# Nanobody designs against the addiction module toxin RelE

Target, bacterial RelE: MRPKGKPVDWIGSSREDLKFFPDEVQQAFGFGLCRVQLGELPPSAKPLKGNLGGVYELRERYEGNAYRVVYIAKLKEKIYVLHCFQKKSKSGIAVPPKEMDLIVQRLKLAIVDSKGATP

Starting nanobody, numbered sequentially and not by an antibody scheme: QVQLQESGGGLVQAGGSLRLSCAVSGSSFRIKSPDWYRQAPGKQRELVASLFNPNITIYADSVKGRFTITRDNAKNTVYLQMNSLKPEDTAVYYCHANFSPRGNYGDEYHYWGQGTQVTVSS

Backbone model:
Amino acid sequence: MRPKGKPVDWIGSSREDLKFFPDEVQQAFGFGLCRVQLGELPPSAKPLKGNLGGVYELRERYEGNAYRVVYIAKLKEKIYVLHCFQKKSKSGIAVPPKEMDLIVQRLKLAIVDSKGATP
Amino acid sequence: QVQLQESGGGLVQAGGSLRLSCAVSGSSFRIKSPDWYRQAPGKQRELVASLFNPNITIYADSVKGRFTITRDNAKNTVYLQMNSLKPEDTAVYYCHANFSPRGNYGDEYHYWGQGTQVTVSS
């Protein structure tokens, strides 16, 4: 074997947060992230609103609950998972402001990490 | 062929200001993610500022509040306004920019300028 796609870097608690999701949800996101690592845009991936340029969310529903994995794949060497969360609020499809603030904070960390090596 | 040329460096007293310019020529392409880097003697090149997209601007902690990256698309020019300069800001400053021939992420070419010296005396 051939490895394959870009490695994933999990920013902050994002990996741990995903592990709190139901097993079926974890599996679905795992398959989606695997496709992202191979350079694909999974059918369930949508651009994240807020004009963040290249940030996408994977969406899953399970037993009436909505789950999200937010990532960026366009940076030089890695896929960065920025945030994983369940939508529990009264907001529709929009990302709640608290989650969006964390996504932006972690996006800045990912960008800095991707630019740390001499080009 | 895209070329980047920095200007505006020089010698300045601590507390002073300089404005660096990076002229972009050789193509009508739209720059994505212009950056400024610097390299002090004996140190690795470090990111100083990045204008990643309209909503995301990144600064090194050591320059936050003192430096501002901007761009003028009509002139194909990127700027770094440096205020309240300190001796530790002494370095060669490099402009870096991306170009995507299709406007897509992932198909980017990286271009570097030749560098401009900034020297801050105490």
């Amino acid at each position: 074997m051939r490895p394959k796609g870009k490695p994933v870097d999990w920013i902050g608690s994002s990996r741990e947060d995903l592990k709190f999701f139901p097993d079926e949800v974890q599996q679905a996101f795992g398959f989606g992230l695997c496709r992202v690592q191979l350079g694909e845009l999974p059918p369930s991936a949508k651009p994240l609103k807020g004009n963040l340029g290249g940030v996408y969310e994977l969406r899953e529903r399970y037993e009436g609950n909505a789950y999200r994995v937010v990532y960026i794949a366009k940076l030089k060497e890695k896929i960065y998972v920025l945030h994983c969360f369940q939508k529990k609020s009264k907001s529709g499809i929009a990302v709640p402001p608290k989650e969006m603030d964390l996504i932006v904070q972690r996006l800045k960390l990912a960008i800095v990490d991707s630019k740390g090596a001499t080009p | 062929q895209v070329q980047l040329q920095e200007s505006g460096g020089g010698l300045v007293q601590a507390g002073g200001s300089l404005r660096l310019s990076c002229a972009v020529s050789g193509s009508s392409f739209r720059i994505k993610s212009p950056d400024w880097y610097r390299q002090a003697p004996g140190k690795q090149r470090e990111l100083v500022a990045s204008l990643f997209n309209p909503n995301i601007t990144i600064y090194a902690d050591s320059v936050k509040g003192r430096f501002t990256i901007t761009r003028d698309n009509a002139k194909n020019t990127v700027y770094l306004q440096m205020n309240s300069l300190k001796p530790e800001d002494t370095a060669v400053y490099y402009c870096h920019a991306n170009f995507s021939p299709r406007g897509n992420y992932g198909d980017e070419y990286h271009y570097w300028g030749q560098g401009t010296q900034v020297t801050v005396s105490s």

All structures and effects on binding described here were computed, not measured in experiments.

## Phe52Ile and Tyr105Trp

In the starting nanobody, the initial reference, Phe52 of CDR2 lay against target Ile72, Lys74, Leu75 and Ile111, while Tyr105 of CDR3 had no lasting contact. Replacing them with isoleucine and tryptophan reduced predicted binding. The variant could not be placed reliably on RelE. Isoleucine may cover this largely hydrophobic patch less well than a ring, but the substitutions were not separated.

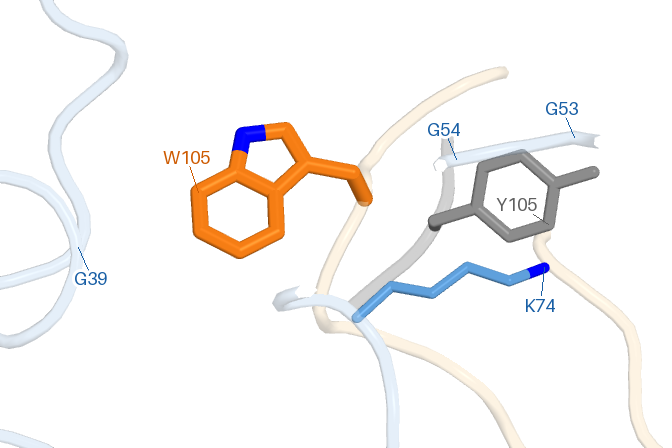
Tyr105Trp overlaid on the reference pose near target Gly39, Gly53, Gly54 and Lys74, with the old side chain gray, the new one orange and target residues blue. These views use one predicted model apiece and draw its polar contacts as dashes; only those that persist from model to model count as bonds in the text.

## Asp35Glu and Pro54Val

Binder Asp35, in CDR1, formed a salt bridge with Lys115 on a target helix, and Pro54, in CDR2, had no consistent partner. The pair of substitutions was computed to be unfavorable. No dependable binding mode emerged, so contacts could not show whether the longer acid or the loss of proline's rigidity was responsible.

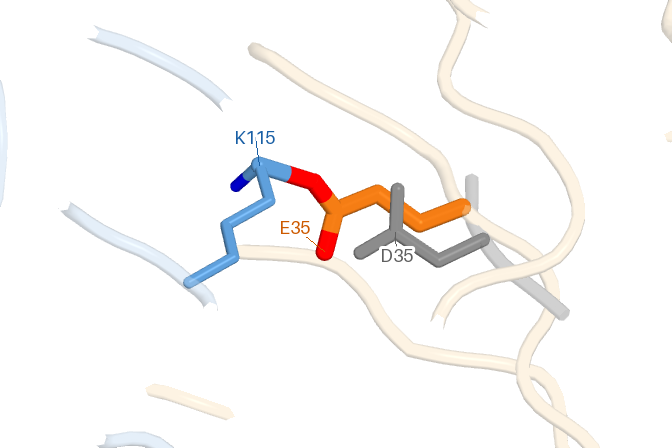
Asp35Glu with target Lys115.

## Pro54Leu

Binder Pro54, which made no regular contact, was next changed alone to leucine. Predicted binding was essentially unchanged, and the reference stayed. Leu54 found no stable partner either, which probably explains the tolerance. Binder Asn104 gained a hydrogen bond to target Tyr56 and a contact with Lys74, without evident benefit.

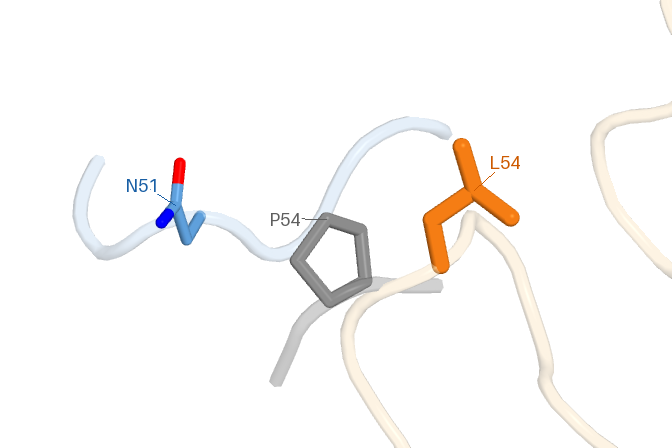
Pro54Leu with target Asn51.

## Asp35Glu

This design lengthened binder Asp35, the partner of target Lys115, to glutamate with no other change. The modelled interaction got weaker. Again the pose was uncertain, and this substitution alone could account for the earlier result with Pro54Val. Since the charge was preserved, the extra methylene probably fits poorly beside the lysine.

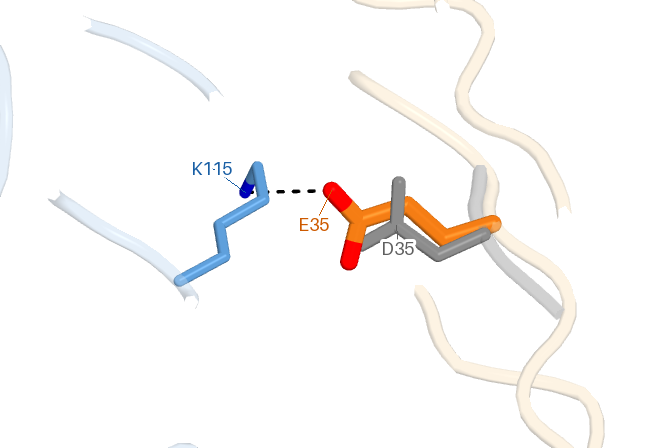
The single substitution Asp35Glu beside target Lys115.

## Asn53Ser

Asn53 of CDR2 was hydrogen-bonded to the backbone of Leu52 in a target loop. Serine here was predicted to be advantageous, and the design became the reference.

Ser53 bonded to the backbone of both target Asn51 and Leu52, and rested against Leu52. Binder Phe52 gained contact with target Gly53, and binder Pro54 with target Asn51, although binder Asn55 lost its bond to the Asn51 backbone. The smaller polar side chain likely let the two loops sit closer.

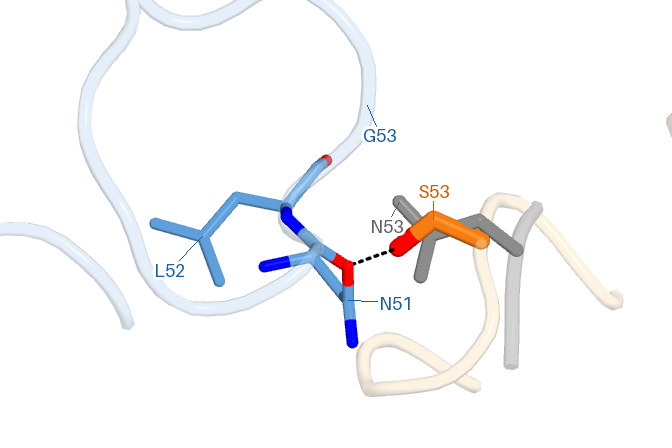
Asn53Ser with target Asn51, Leu52 and Gly53.

## Ser33Glu

Ser33 of CDR1, which had no persistent contact with RelE, was changed to glutamate. Predicted binding improved, and the substitution was carried forward with Ser53. Glu33 made a salt bridge with target Lys74, plausibly because it supplied both the reach and the negative charge that serine lacked.

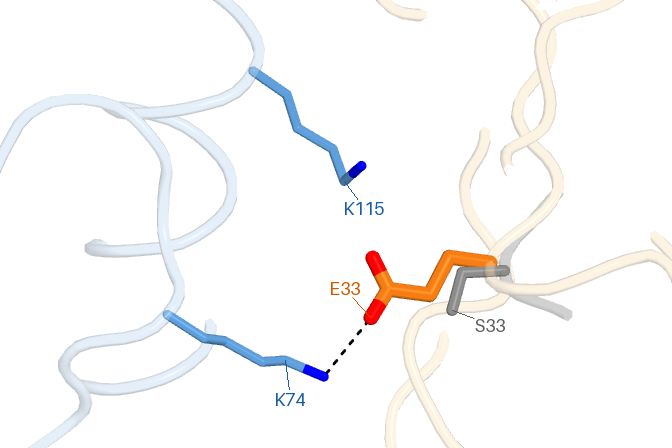
Ser33Glu with target Lys74 and Lys115.

## Phe52Ser

Binder Phe52 now touched target Gly53, Ile72, Lys74, Leu75 and Ile111. With serine in its place, the modelled interaction became much weaker, and the reference was retained.

Ser52 reached only Ile111. Binder Ser53 and Pro54 also lost part of their hold on target Asn51 and Leu52, though binder Asn55 regained its backbone bond. The ring apparently both fills a nonpolar patch and positions the neighboring CDR2 residues.

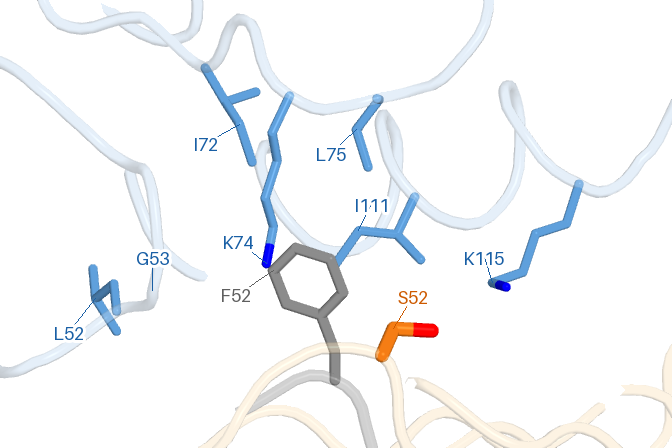
Phe52Ser with target Leu52, Gly53, Ile72, Lys74, Leu75, Ile111 and Lys115.

## Asp35Gly

Glycine removed the side chain of binder Asp35, which was paired with target Lys115. This was predicted to be severely damaging. Gly35 had no lasting contact, binder Ser50 parted from Lys115, and binder Ile56 from target Lys108. The salt bridge thus seems to anchor a wider area against the helix.

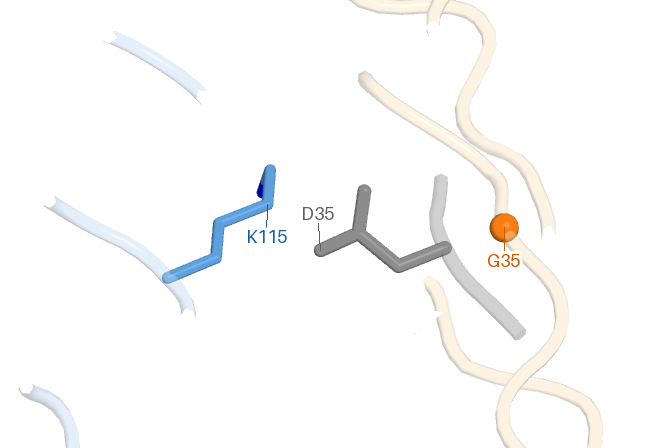
Asp35Gly with target Lys115.

## Asp35Ser and Ser53Thr

In the reference, binder Asp35 held target Lys115, and binder Ser53 bonded to the backbone of target Asn51 and Leu52. Serine and threonine at these respective positions greatly reduced predicted binding.

Ser35 only grazed Lys115. Thr53 lay against both loop residues but bonded only to Asn51. Binder Pro54 left Asn51, and binder Tyr105 picked up target Ala73 and Lys74. Loss of the salt bridge is a likely cause, given the glycine result, but threonine's share is unknown.

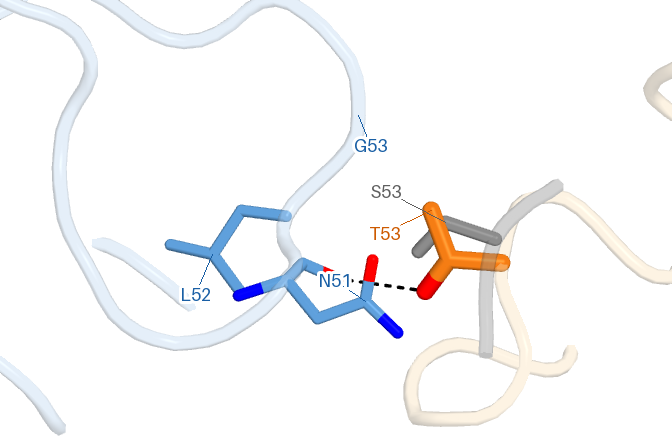
Ser53Thr with target Asn51, Leu52 and Gly53.

## Ile56Val and Ile58Val

In CDR2, Ile56 contacted target Leu52, Leu107 and Lys108, and Ile58 contacted Lys108 and Ile111. Shortening both to valine was computed to be favorable, giving a new reference that also kept Glu33 and Ser53.

The valines touched the same target residues as before, so the contacts do not explain the gain. Smaller hydrophobic groups may sit more easily against the helix, but neither substitution was tested alone.

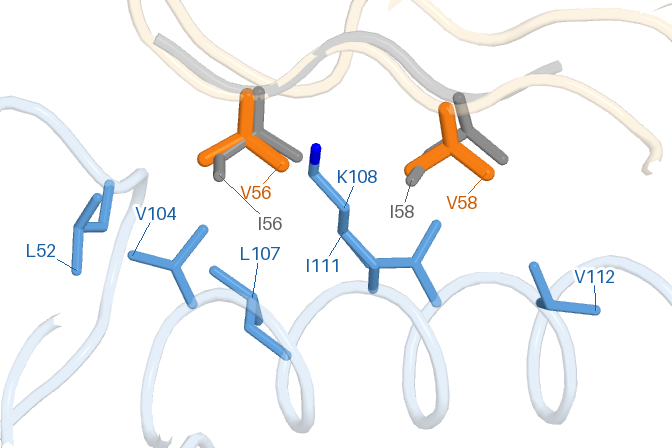
Ile56Val and Ile58Val with target Leu52, Val104, Leu107, Lys108, Ile111 and Val112.

## Phe52Arg

Arginine replaced binder Phe52 on the patch around target Ile72, Leu75 and Ile111. Predicted binding fell sharply, and no trustworthy pose was found. A flexible positive side chain presumably suits neither the nonpolar surface nor nearby target Lys74.

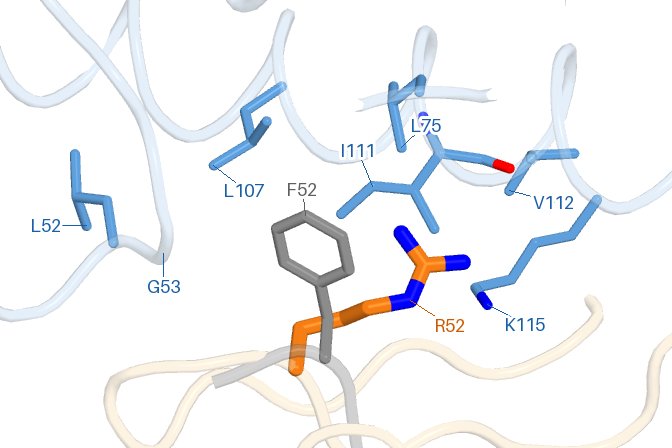
Phe52Arg overlaid on the reference pose with target Leu52, Gly53, Leu75, Leu107, Ile111, Val112 and Lys115.

## Asp107Glu

Asp107 of CDR3 had no regular target partner. Glutamate was predicted to be tolerated, with no gain, and was not adopted. It too stayed clear of RelE. Two contacts present in the current reference disappeared at little apparent cost: a salt bridge from binder Glu33 to target Lys115, and a backbone-to-backbone bond from binder Asn55 to target Asn51.

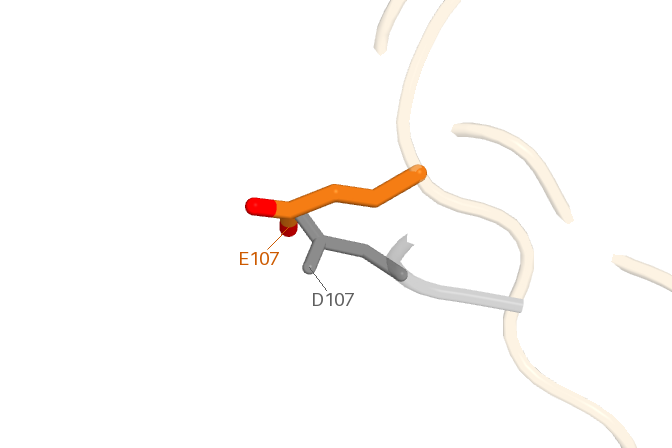
Asp107Glu, with no target residue near enough to draw.

## Thr57Gln and Val58Tyr

In CDR2, Thr57 only brushed target Lys108, whereas Val58 sat against Lys108 and Ile111. Introducing glutamine and tyrosine made the modelled interaction far weaker.

Gln57 remained marginal, and Tyr58 touched target Val112 instead of valine's partners. Binder Phe52 gained target Leu107 and binder Tyr105 gained Gly39, while the Glu33–Lys115 bridge and Asn55–Asn51 backbone bond were lost. Tyrosine may be too bulky for this part of the helix, although a contribution from Gln57 cannot be excluded.

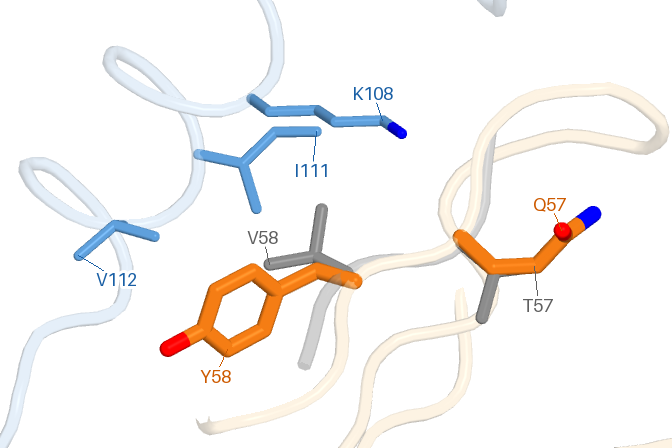
Val58Tyr and Thr57Gln with target Lys108, Ile111 and Val112.

## Asn55Val and His110Asp

Asn55 of CDR2 bonded to the backbone of target Gly50 and Asn51, and His110 of CDR3 made no sustained contact. Changing them to valine and aspartate left predicted binding about the same, so neither was kept.

Val55 still touched Asn51 but formed no hydrogen bonds, while Asp110 made a salt bridge with target Lys76. Binder Phe52 gained target Leu107, but the Glu33–Lys115 bridge and binder Ser53's bond to target Leu52 were lost. Gains and losses may have cancelled.

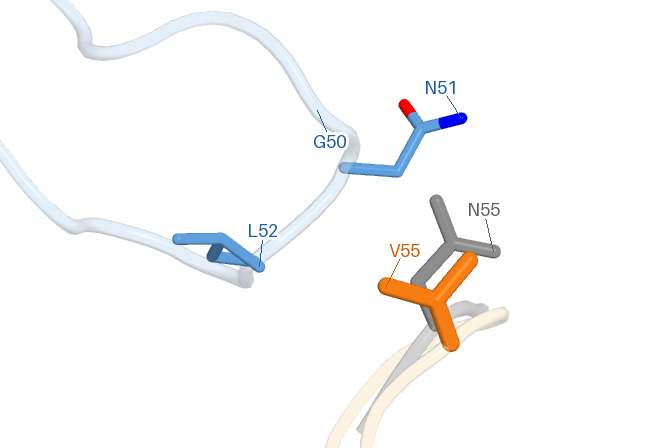
Asn55Val with target Gly50, Asn51 and Leu52.

## Phe99Val

Phe99 of CDR3 lacked any steady contact with RelE. Valine was computed to be roughly neutral, and the reference stood. Val99 also made no contact, suggesting that this position lies outside the interface. Only the backbone bond from binder Asn55 to target Asn51 was lost.

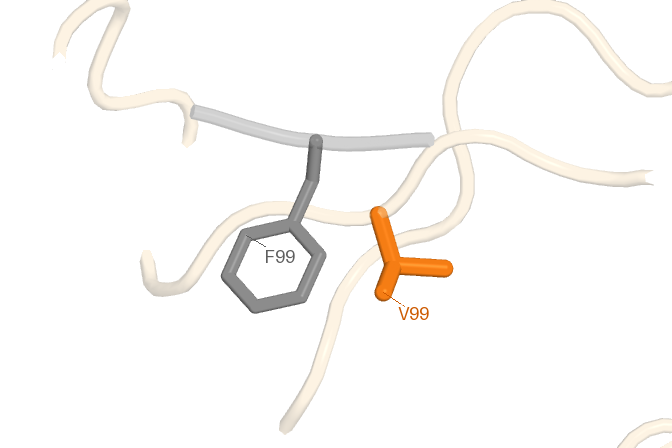
Phe99Val, with no target residue within drawing range.

## Final design

The best design combined Ser33Glu, Asn53Ser, Ile56Val and Ile58Val. Its predicted binding was much improved over the start, and its modelled interface was moderately confident.

Final sequence: QVQLQESGGGLVQAGGSLRLSCAVSGSSFRIKEPDWYRQAPGKQRELVASLFSPNVTVYADSVKGRFTITRDNAKNTVYLQMNSLKPEDTAVYYCHANFSPRGNYGDEYHYWGQGTQVTVSS

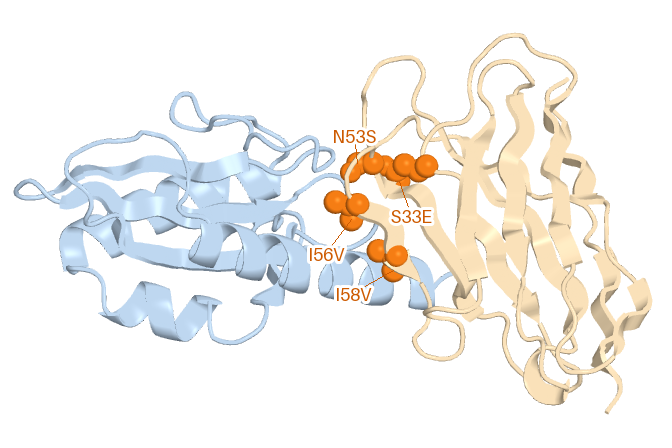
The final complex, with RelE pale blue, the nanobody pale orange and side chains that differ from the start as orange spheres.

## What the predictions favor against RelE

The modelled interface rested mainly on CDR1 and CDR2, while CDR3 offered no steady contact in the final design. For the target's lysines, the predictions favor aspartate at binder position 35, paired with Lys115, and glutamate at 33, reaching Lys74 and, less consistently, Lys115. Binder Tyr37, Leu47 and Ser50 also met Lys115, but were not varied.

Phenylalanine is favored at binder position 52 to cover target Ile72, Leu75 and Ile111. Position 53 suits a small hydrogen-bonding residue, serine, against the backbone of target Asn51 and Leu52. Positions 56 and 58 did best as a pair of valines along the helix bearing Leu107, Lys108 and Ile111.

The predictions argue against lengthening Asp35 or removing its charge, and against a small polar or positive residue at 52. Bulk at 58 is also suspect, though it was tested only alongside another substitution.